The binder covered a patch of loops and neighbouring strands on ubiquitin-like protein 5, where a tryptophan lay among charged and polar side chains. All structures and binding outcomes here were computed rather than measured.

Target: MRTSNAEAAFTLWPLFQNLNTRGACCCDLPQVTMLEITCNDRLGKKVRVKCNPSDTIGDLKKLIAAQTGTKWDKIVLKKWYTIFKDHVTLEDYEIHDGQNLELYYQ

Starting nanobody: EVQLVESGGGLVQTGDSLRLSCAASGSYDSRYAMAWFRQAPGKQRELVARVTGRGRTAYADFAKVRFTISRDTAKQTVYLQMSSLRPEDTAVYYCAVDGNYGDYWGQGTQVTVSS

Predicted complex (target, then binder):
Amino acid sequence: MRTSNAEAAFTLWPLFQNLNTRGACCCDLPQVTMLEITCNDRLGKKVRVKCNPSDTIGDLKKLIAAQTGTKWDKIVLKKWYTIFKDHVTLEDYEIHDGQNLELYYQ
Amino acid sequence: EVQLVESGGGLVQTGDSLRLSCAASGSYDSRYAMAWFRQAPGKQRELVARVTGRGRTAYADFAKVRFTISRDTAKQTVYLQMSSLRPEDTAVYYCAVDGNYGDYWGQGTQVTVSS
């Protein structure tokens, strides 16, 4: 009689909350908000890449390179006459979801 | 969809000042960068100045000294203050917004600088 009450409450609550709520651990993680960036080359070809605001321009170039089969360090990204520097984050450049970037190869 | 309406253009003389305004409406987001471009007949459209949602500015070389971009987020408006105007500044000036999945453009306002 005593063990059935303590066993049920003790067993169900901690295990269900901890093991089945890996999402609760994920809820404690920062919310990941993906961006979709469209990069337009000079020939009108579009490259769409999903990335995080905390990624650097260099990280974005590597994602583009993987999709296009090019070398990341040959990629130049621009918008409205600003050449984006590799070590700066997308967030610091205020690059938003759905933004179009100009893609060049050197 | 963002709609942009430019105003403040006109005919002025060399050395005059002029202030352009661009009012945004529709699906405007204050996080979007806004810019002024210009295009003279037969020339390619060129950036004059841009301002980000956080207020960071950048200018073309010809504009750095004589032009100032600013924005009033509450009025959803961007301005271009042009000083010491020269005949080579004659162009149609366009407002632009760097929005989701595309740039949005106004219809343009003519600036003509006589000697």
């Amino acid at each position: 009689m005593r063990t059935s009450n303590a066993e049920a409450a003790f067993t169900l609550w901690p295990l269900f909350q901890n093991l089945n709520t890996r999402g609760a651990c994920c809820c404690d993680l920062p919310q990941v908000t993906m961006l979709e960036i469209t990069c337009n080359d000079r020939l009108g070809k579009k490259v769409r890449v999903k990335c995080n605001p905390s990624d650097t321009i260099g990280d974005l170039k590597k994602l583009i390179a993987a999709q296009t089969g090019t070398k990341w360090d040959k990629i130049v990204l621009k918008k409205w006459y600003t050449i984006f520097k590799d070590h700066v984050t997308l967030e610091d450049y205020e690059i938003h979801d759905g933004q179009n970037l100009e893609l060049y190869y050197q | 969809e963002v709609q942009l309406v430019e105003s403040g253009g006109g005919l002025v003389q060399t050395g005059d000042s002029l202030r352009l305004s661009c009012a945004a409406s529709g699906s405007y987001d204050s996080r979007y960068a806004m810019a002024w471009f210009r295009q003279a007949p037969g020339k390619q459209r060129e950036l004059v100045a841009r301002v980000t949602g956080r207020g960071r500015t950048a200018y073309a070389d010809f504009a750095k000294v004589r032009f100032t971009i600013s924005r009033d987020t509450a009025k959803q408006t961007v301005y271009l203050q042009m000083s010491s105007l020269r005949p080579e500044d004659t162009a149609v000036y366009y407002c632009a917004v760097d929005g989701n999945y595309g740039d949005y453009w106004g219809q343009g306002t003519q600036v003509t600088v006589s000697s």

Numbering runs sequentially along each chain, not by an antibody scheme, and residues are the binder's unless marked as the target's. Initially, A35, F37, L47, R50, A96, D98 and D103 surrounded target W80, while CDR2 held target E94. Each variant was built on, and compared with, the best design so far, called the working design.

## Variant 1: R56L

R56 in CDR2 only grazed target E94. The R56L variant lost predicted strength against the starting design. Leucine grazed the same residue, so contacts did not explain the loss, though a positive charge may have suited this acidic neighbourhood.

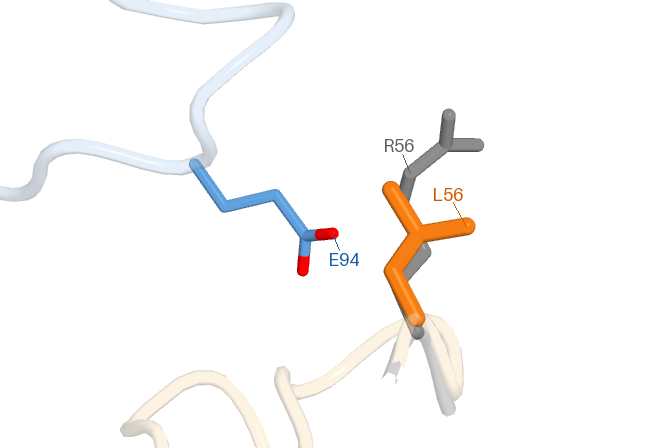
R56L near target E94, with the old side chain gray, the new one orange and target residues blue. The close-ups each come from a single predicted structure, whose polar contacts are dashed; some don't hold up in repeat predictions, and the text doesn't count them.

## Variant 2: R31P/R50D/D103P

R31 touched target H96, R50 lay against target W80 and hydrogen-bonded to target T82, and D103 formed a salt bridge with target K79. Taking on these swaps brought a large predicted loss of binding. D50 bonded to the backbone of target Y81 instead, and both prolines lost their predecessors' polar contacts. Any of these changes could have been responsible.

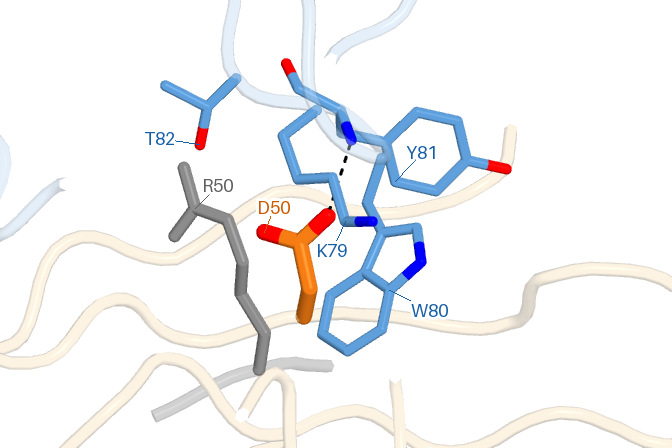
R50D beside target K79, W80, Y81 and T82.

## Variant 3: R50K

This swap shortened the CDR2 side chain touching target W80 and T82 but kept its charge. With lysine introduced, predicted binding improved, and this became the working design. K50 retained both contacts, and D103 gained a hydrogen bond to target W80. The slimmer lysine may have fitted better beside the ring.

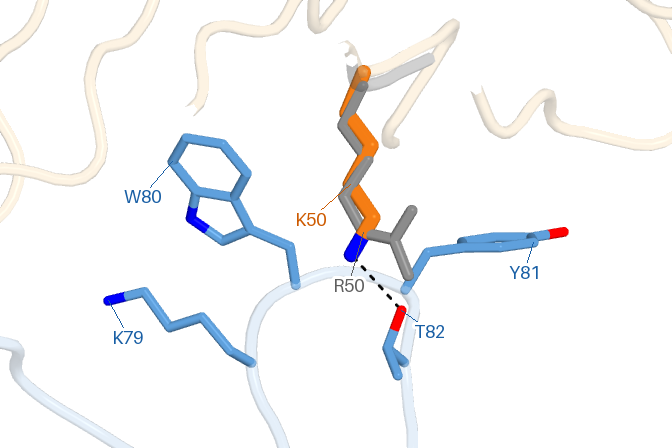
R50K beside target K79, W80, Y81 and T82.

## Variant 4: K50T/G102Y

K50 bonded to target T82, while G102 in CDR3 skimmed target N100. The pair was a major downgrade to predicted binding. T50 still met target W80 but lost the bond, probably for lack of reach, and Y102 added no substantial contact.

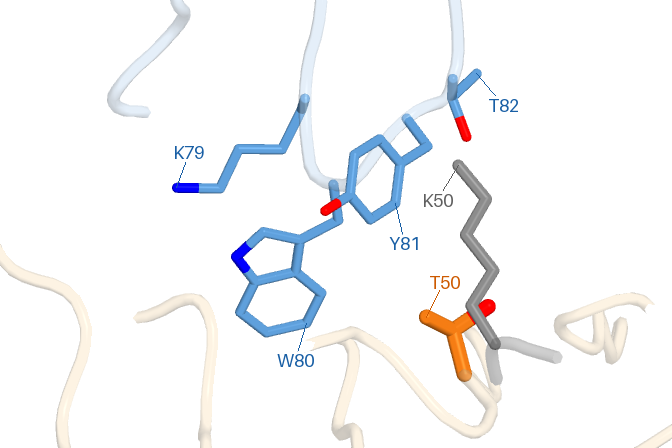
K50T beside target K79, W80, Y81 and T82.

## Variant 5: Y32N/K50R

Y32 in CDR1 rested on target H96, and K50 on target W80. The computed effect on affinity was detrimental. N32 bonded to target Q99 instead, while R50 kept the bond to target T82 without resting on the tryptophan. Reversing the earlier gain plausibly contributed.

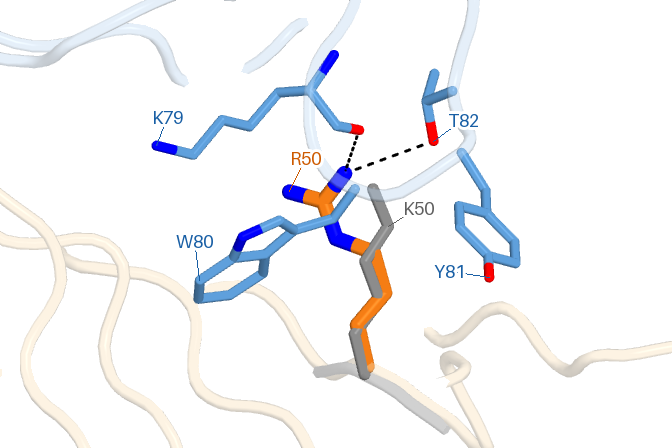
K50R beside target K79, W80, Y81 and T82.

## Variant 6: R54E/D103G

R54 in CDR2 lay along target E94 and bonded to it through its backbone; D103 engaged target K79 and W80. Per the model, these swaps probably lowered affinity sharply. No reliable binding arrangement emerged. Placing acid beside acid and deleting a salt bridge were both plausible causes.

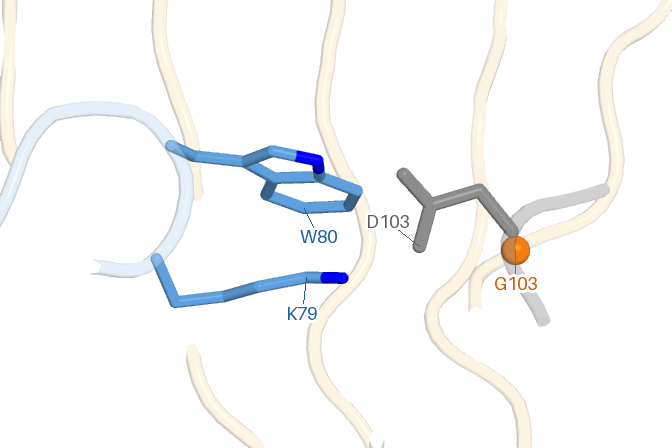
D103G near target K79 and W80, laid onto the earlier design's pose.

## Variant 7: Y32H/G53L/D103G

Y32 touched target H96, the G53 backbone bonded to target E94, and D103 paired with target K79. This variant lost much of the working design's predicted strength and could not be placed with confidence. Besides the missing charge, leucine may have strained a turn suited to glycine.

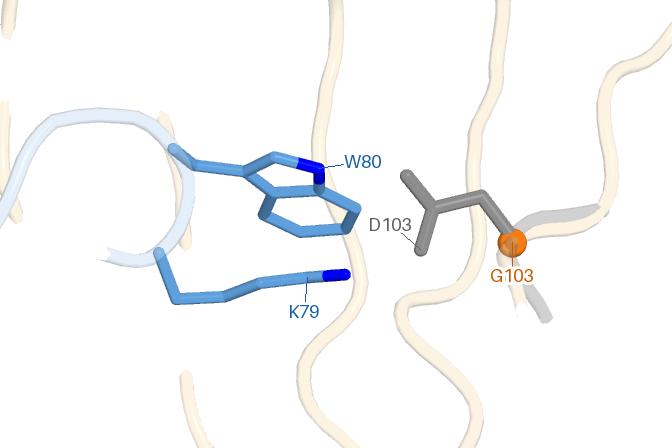
D103G near target K79 and W80 in this variant, laid onto the earlier design's pose.

## Variant 8: K50R/R54W/V97P

K50 met target W80 and T82, R54 met target E94, and V97 in CDR3 brushed the tryptophan. Adopting all three caused a steep loss of computed binding. The binder's position became uncertain, leaving no contacts to interpret, although proline could have distorted CDR3.

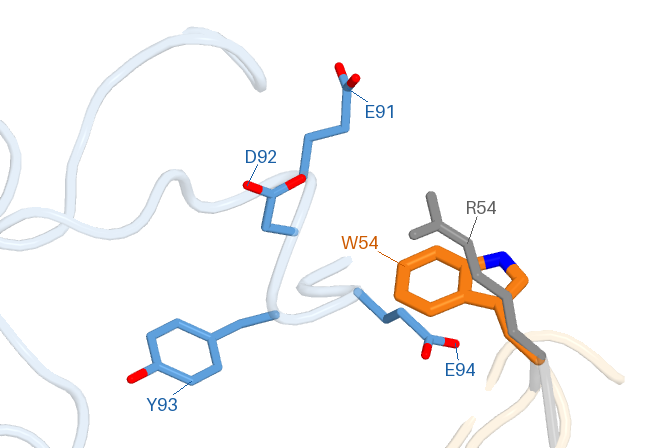
R54W near target E91, D92, Y93 and E94, laid onto the earlier design's pose.

## Variant 9: A35Q/N100H/D103Q

A35 sat against target W80, binder N100 bonded to target H96, and D103 paired with target K79. With these swaps, predicted binding weakened greatly, and no dependable pose remained. Glutamine may have crowded the tryptophan at position 35, and it could not preserve the salt bridge at 103.

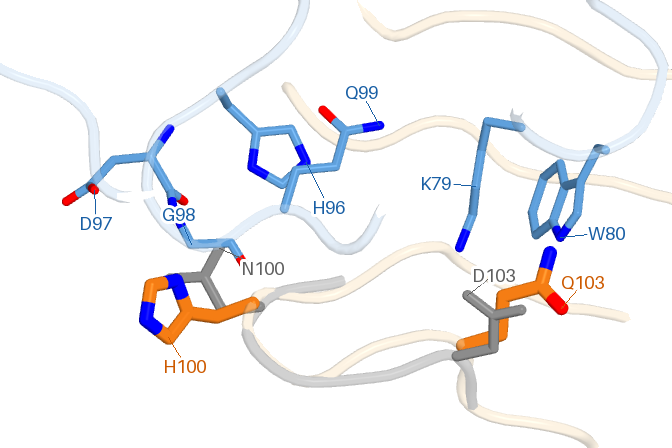
D103Q and N100H near target K79, W80 and H96 to Q99, laid onto the earlier design's pose.

## Variant 10: Y32M/V97A

Y32 leaned on target H96, while V97 was peripheral to target W80. The model treated the pair as a severe downgrade. A97 stayed peripheral and M32 found no stable contact, suggesting that losing the aromatic ring mattered more.

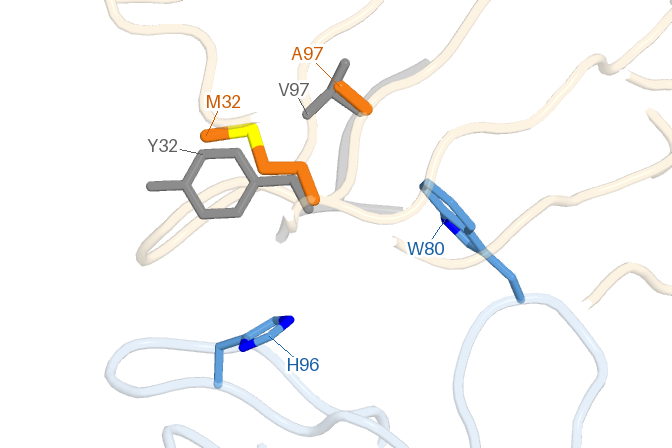
Y32M and V97A near target W80 and H96.

## Variant 11: Y32L/K50H/D98S

Y32 touched target H96 and K50 bonded to target T82. D98 in CDR3 formed a salt bridge with target K79 and hydrogen bonds with target H96 and Q99. The expected effect on affinity was strongly detrimental. L32 kept its contact, H50 bonded to the backbone of target Y81 instead, and S98 retained only target W80. Losing the aspartate's network probably contributed.

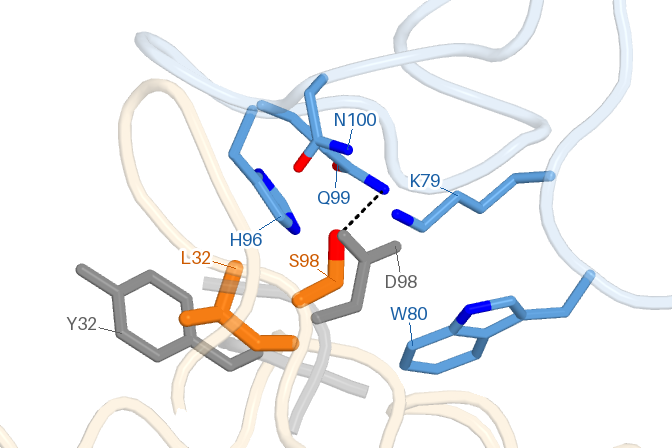
D98S and Y32L near target K79, W80, H96, Q99 and N100.

## Variant 12: A33L/V97A

A33 in CDR1 and V97 both scarcely reached target W80. Per the model, these swaps probably boosted affinity, and both entered the working design. L33 now pressed against the tryptophan, and D98 and G99 gained bonds to target N100, although D103 let go of the ring. Leucine plausibly filled spare room, but it was not tested alone.

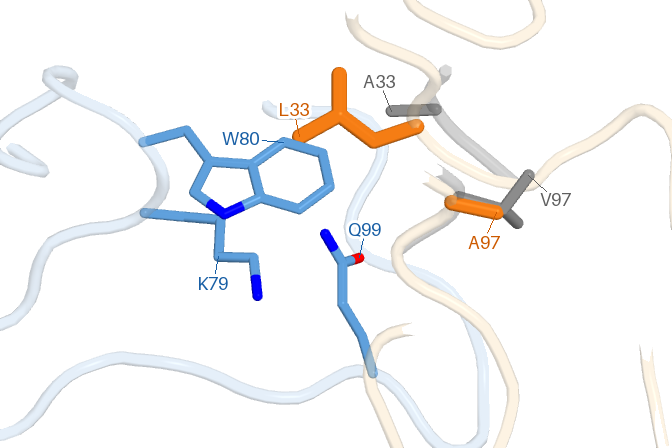
A33L and V97A near target K79, W80 and Q99, with the old binder laid onto the new pose.

## Variant 13: L33Y/G53S

L33 contacted target W80, and the G53 backbone bonded to target E94. This variant lost considerable predicted strength. Yet Y33 reached further, bonding to the backbone of target Y93, and S53 added a bond to target E94. D98 lost its bonds to target N100, but the contacts did not clearly explain so large a drop.

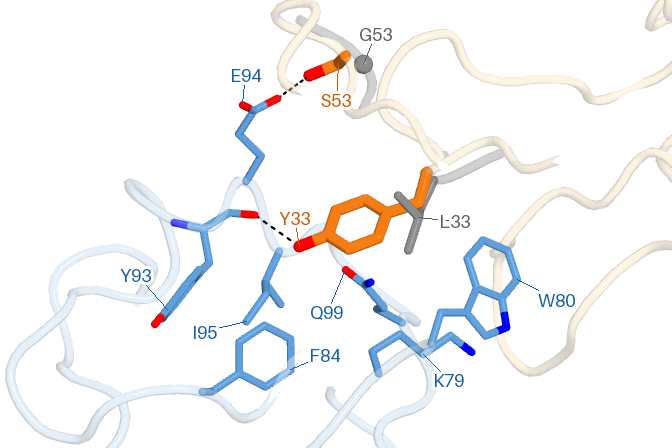
L33Y and G53S near target K79, W80, F84, Y93, E94, I95 and Q99.

## Variant 14: Y32V

Only Y32, the neighbour of target H96, changed here. Taking on valine led to a large loss of modelled binding. V32 still touched the histidine, so contact alone was apparently not enough. Tyrosine's broad ring may have covered it better or supported CDR1.

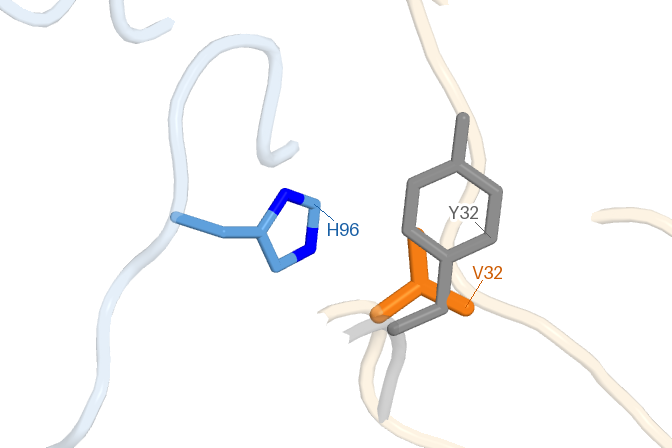
Y32V beside target H96.

## Variant 15: L33Y/A96S/G102K

L33 and A96 flanked target W80, and the G102 backbone bonded to target N100. With these swaps, predicted binding improved, giving a new working design. Y33 spread across target K79, W80, E94 and Q99 and bonded to the backbone of target Y93. S96 stayed against the tryptophan, while K102 made only glancing contact. No swap could be credited alone, but tyrosine's presence here hinted that G53S had hurt variant 13.

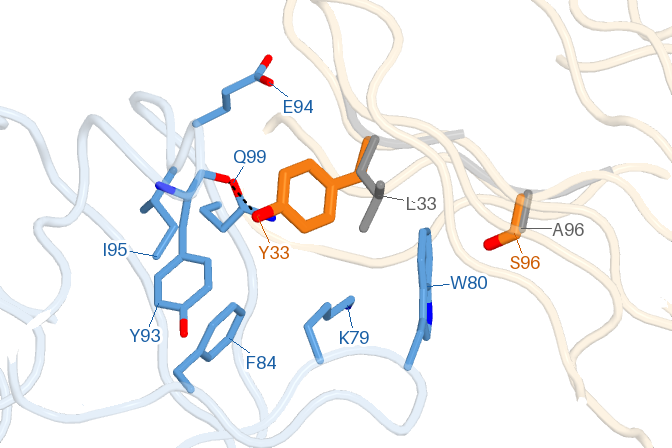
L33Y and A96S near target K79, W80, F84, Y93, E94, I95 and Q99.

## Variant 16: S96W/D103T

S96 adjoined target W80, while D103 engaged target K79 and N100. The pair was a drastic downgrade to predicted binding, leaving no trustworthy pose. A bulky ring may not have fitted beside the target's own, and threonine removed the charge that paired with the lysine.

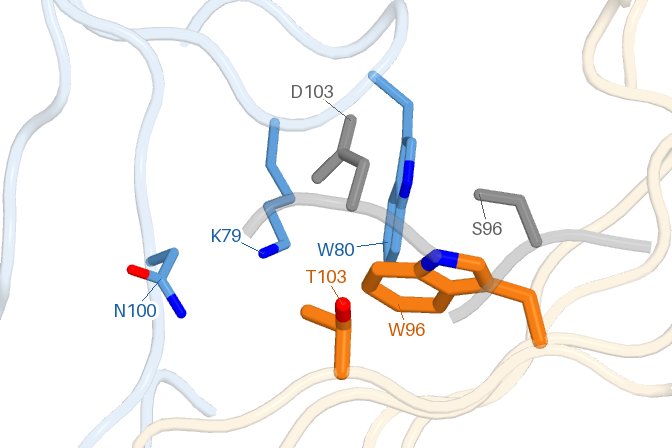
S96W and D103T near target K79, W80 and N100, laid onto the earlier design's pose.

## Variant 17: Y33T/R54V/R56P

Y33 spanned target K79, W80, E94 and Q99, R54 lay along target E94, and R56 bonded to the backbone of target D92. The computed effect on affinity was heavily detrimental, and the binder could not be reliably positioned. Losing a broad ring and positive charges near acidic residues may have combined to weaken it.

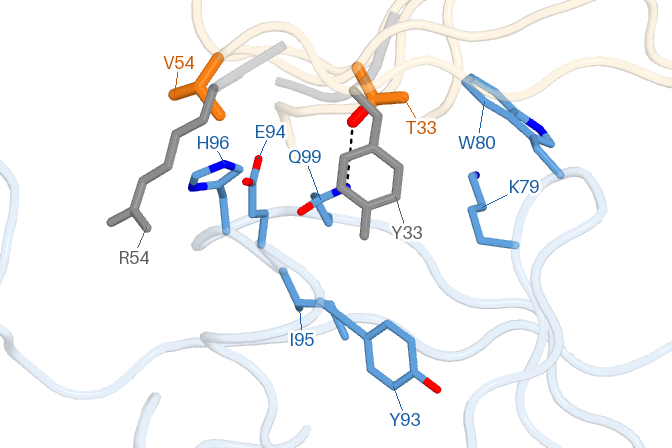
Y33T and R54V near target K79, W80, Y93 to H96 and Q99, laid onto the earlier design's pose.

## Variant 18: Y101K

Y101 in CDR3 lay across target E36, T38, R48 and G98. Per the model, lysine probably lowered affinity. K101 formed a salt bridge with target E36 and kept the backbone bond to target G98, but gave up the ring's packing. The new charge pair apparently did not repay that loss.

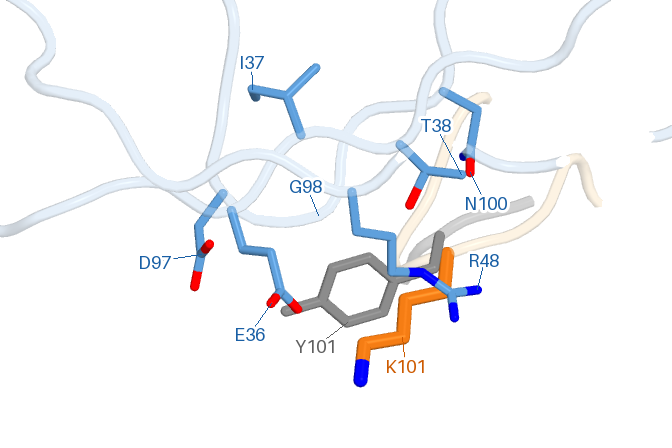
Y101K near target E36, I37, T38, R48, D97, G98 and N100.

## What the predictions favor

Variant 15 was the best design, with a confidently modelled interface and far better predicted binding than the start. It carried A33Y/R50K/A96S/V97A/G102K.

Final nanobody: EVQLVESGGGLVQTGDSLRLSCAASGSYDSRYYMAWFRQAPGKQRELVAKVTGRGRTAYADFAKVRFTISRDTAKQTVYLQMSSLRPEDTAVYYCSADGNYKDYWGQGTQVTVSS

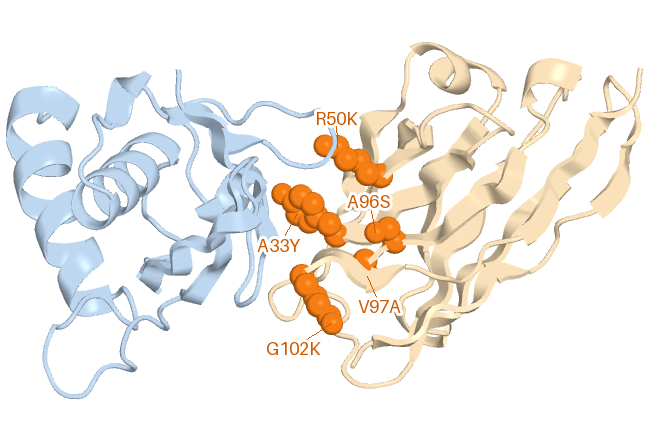
The final complex, with the target pale blue, the binder pale orange and side chains that differ from the start as orange spheres.

The predictions favor enclosing target W80 with a large side chain at binder position 33, small ones at 35 and 96, framework F37 and L47, and a lysine at 50 that also reaches target T82. They favor aspartates at 98 and 103 for target K79, and tyrosines at 32 and 101 for target H96 and the strand surface around target T38. Near target D92 and E94, they favor keeping T52, G53, R54 and R56.

The swaps to avoid are those that remove either tyrosine's ring or the charge at 56. Neutralizing the aspartates, enlarging positions 35, 53 or 96, and placing proline in the loops also look unfavorable, though these were only tried alongside other swaps. An added hydrogen bond or salt bridge does not by itself promise better predicted binding.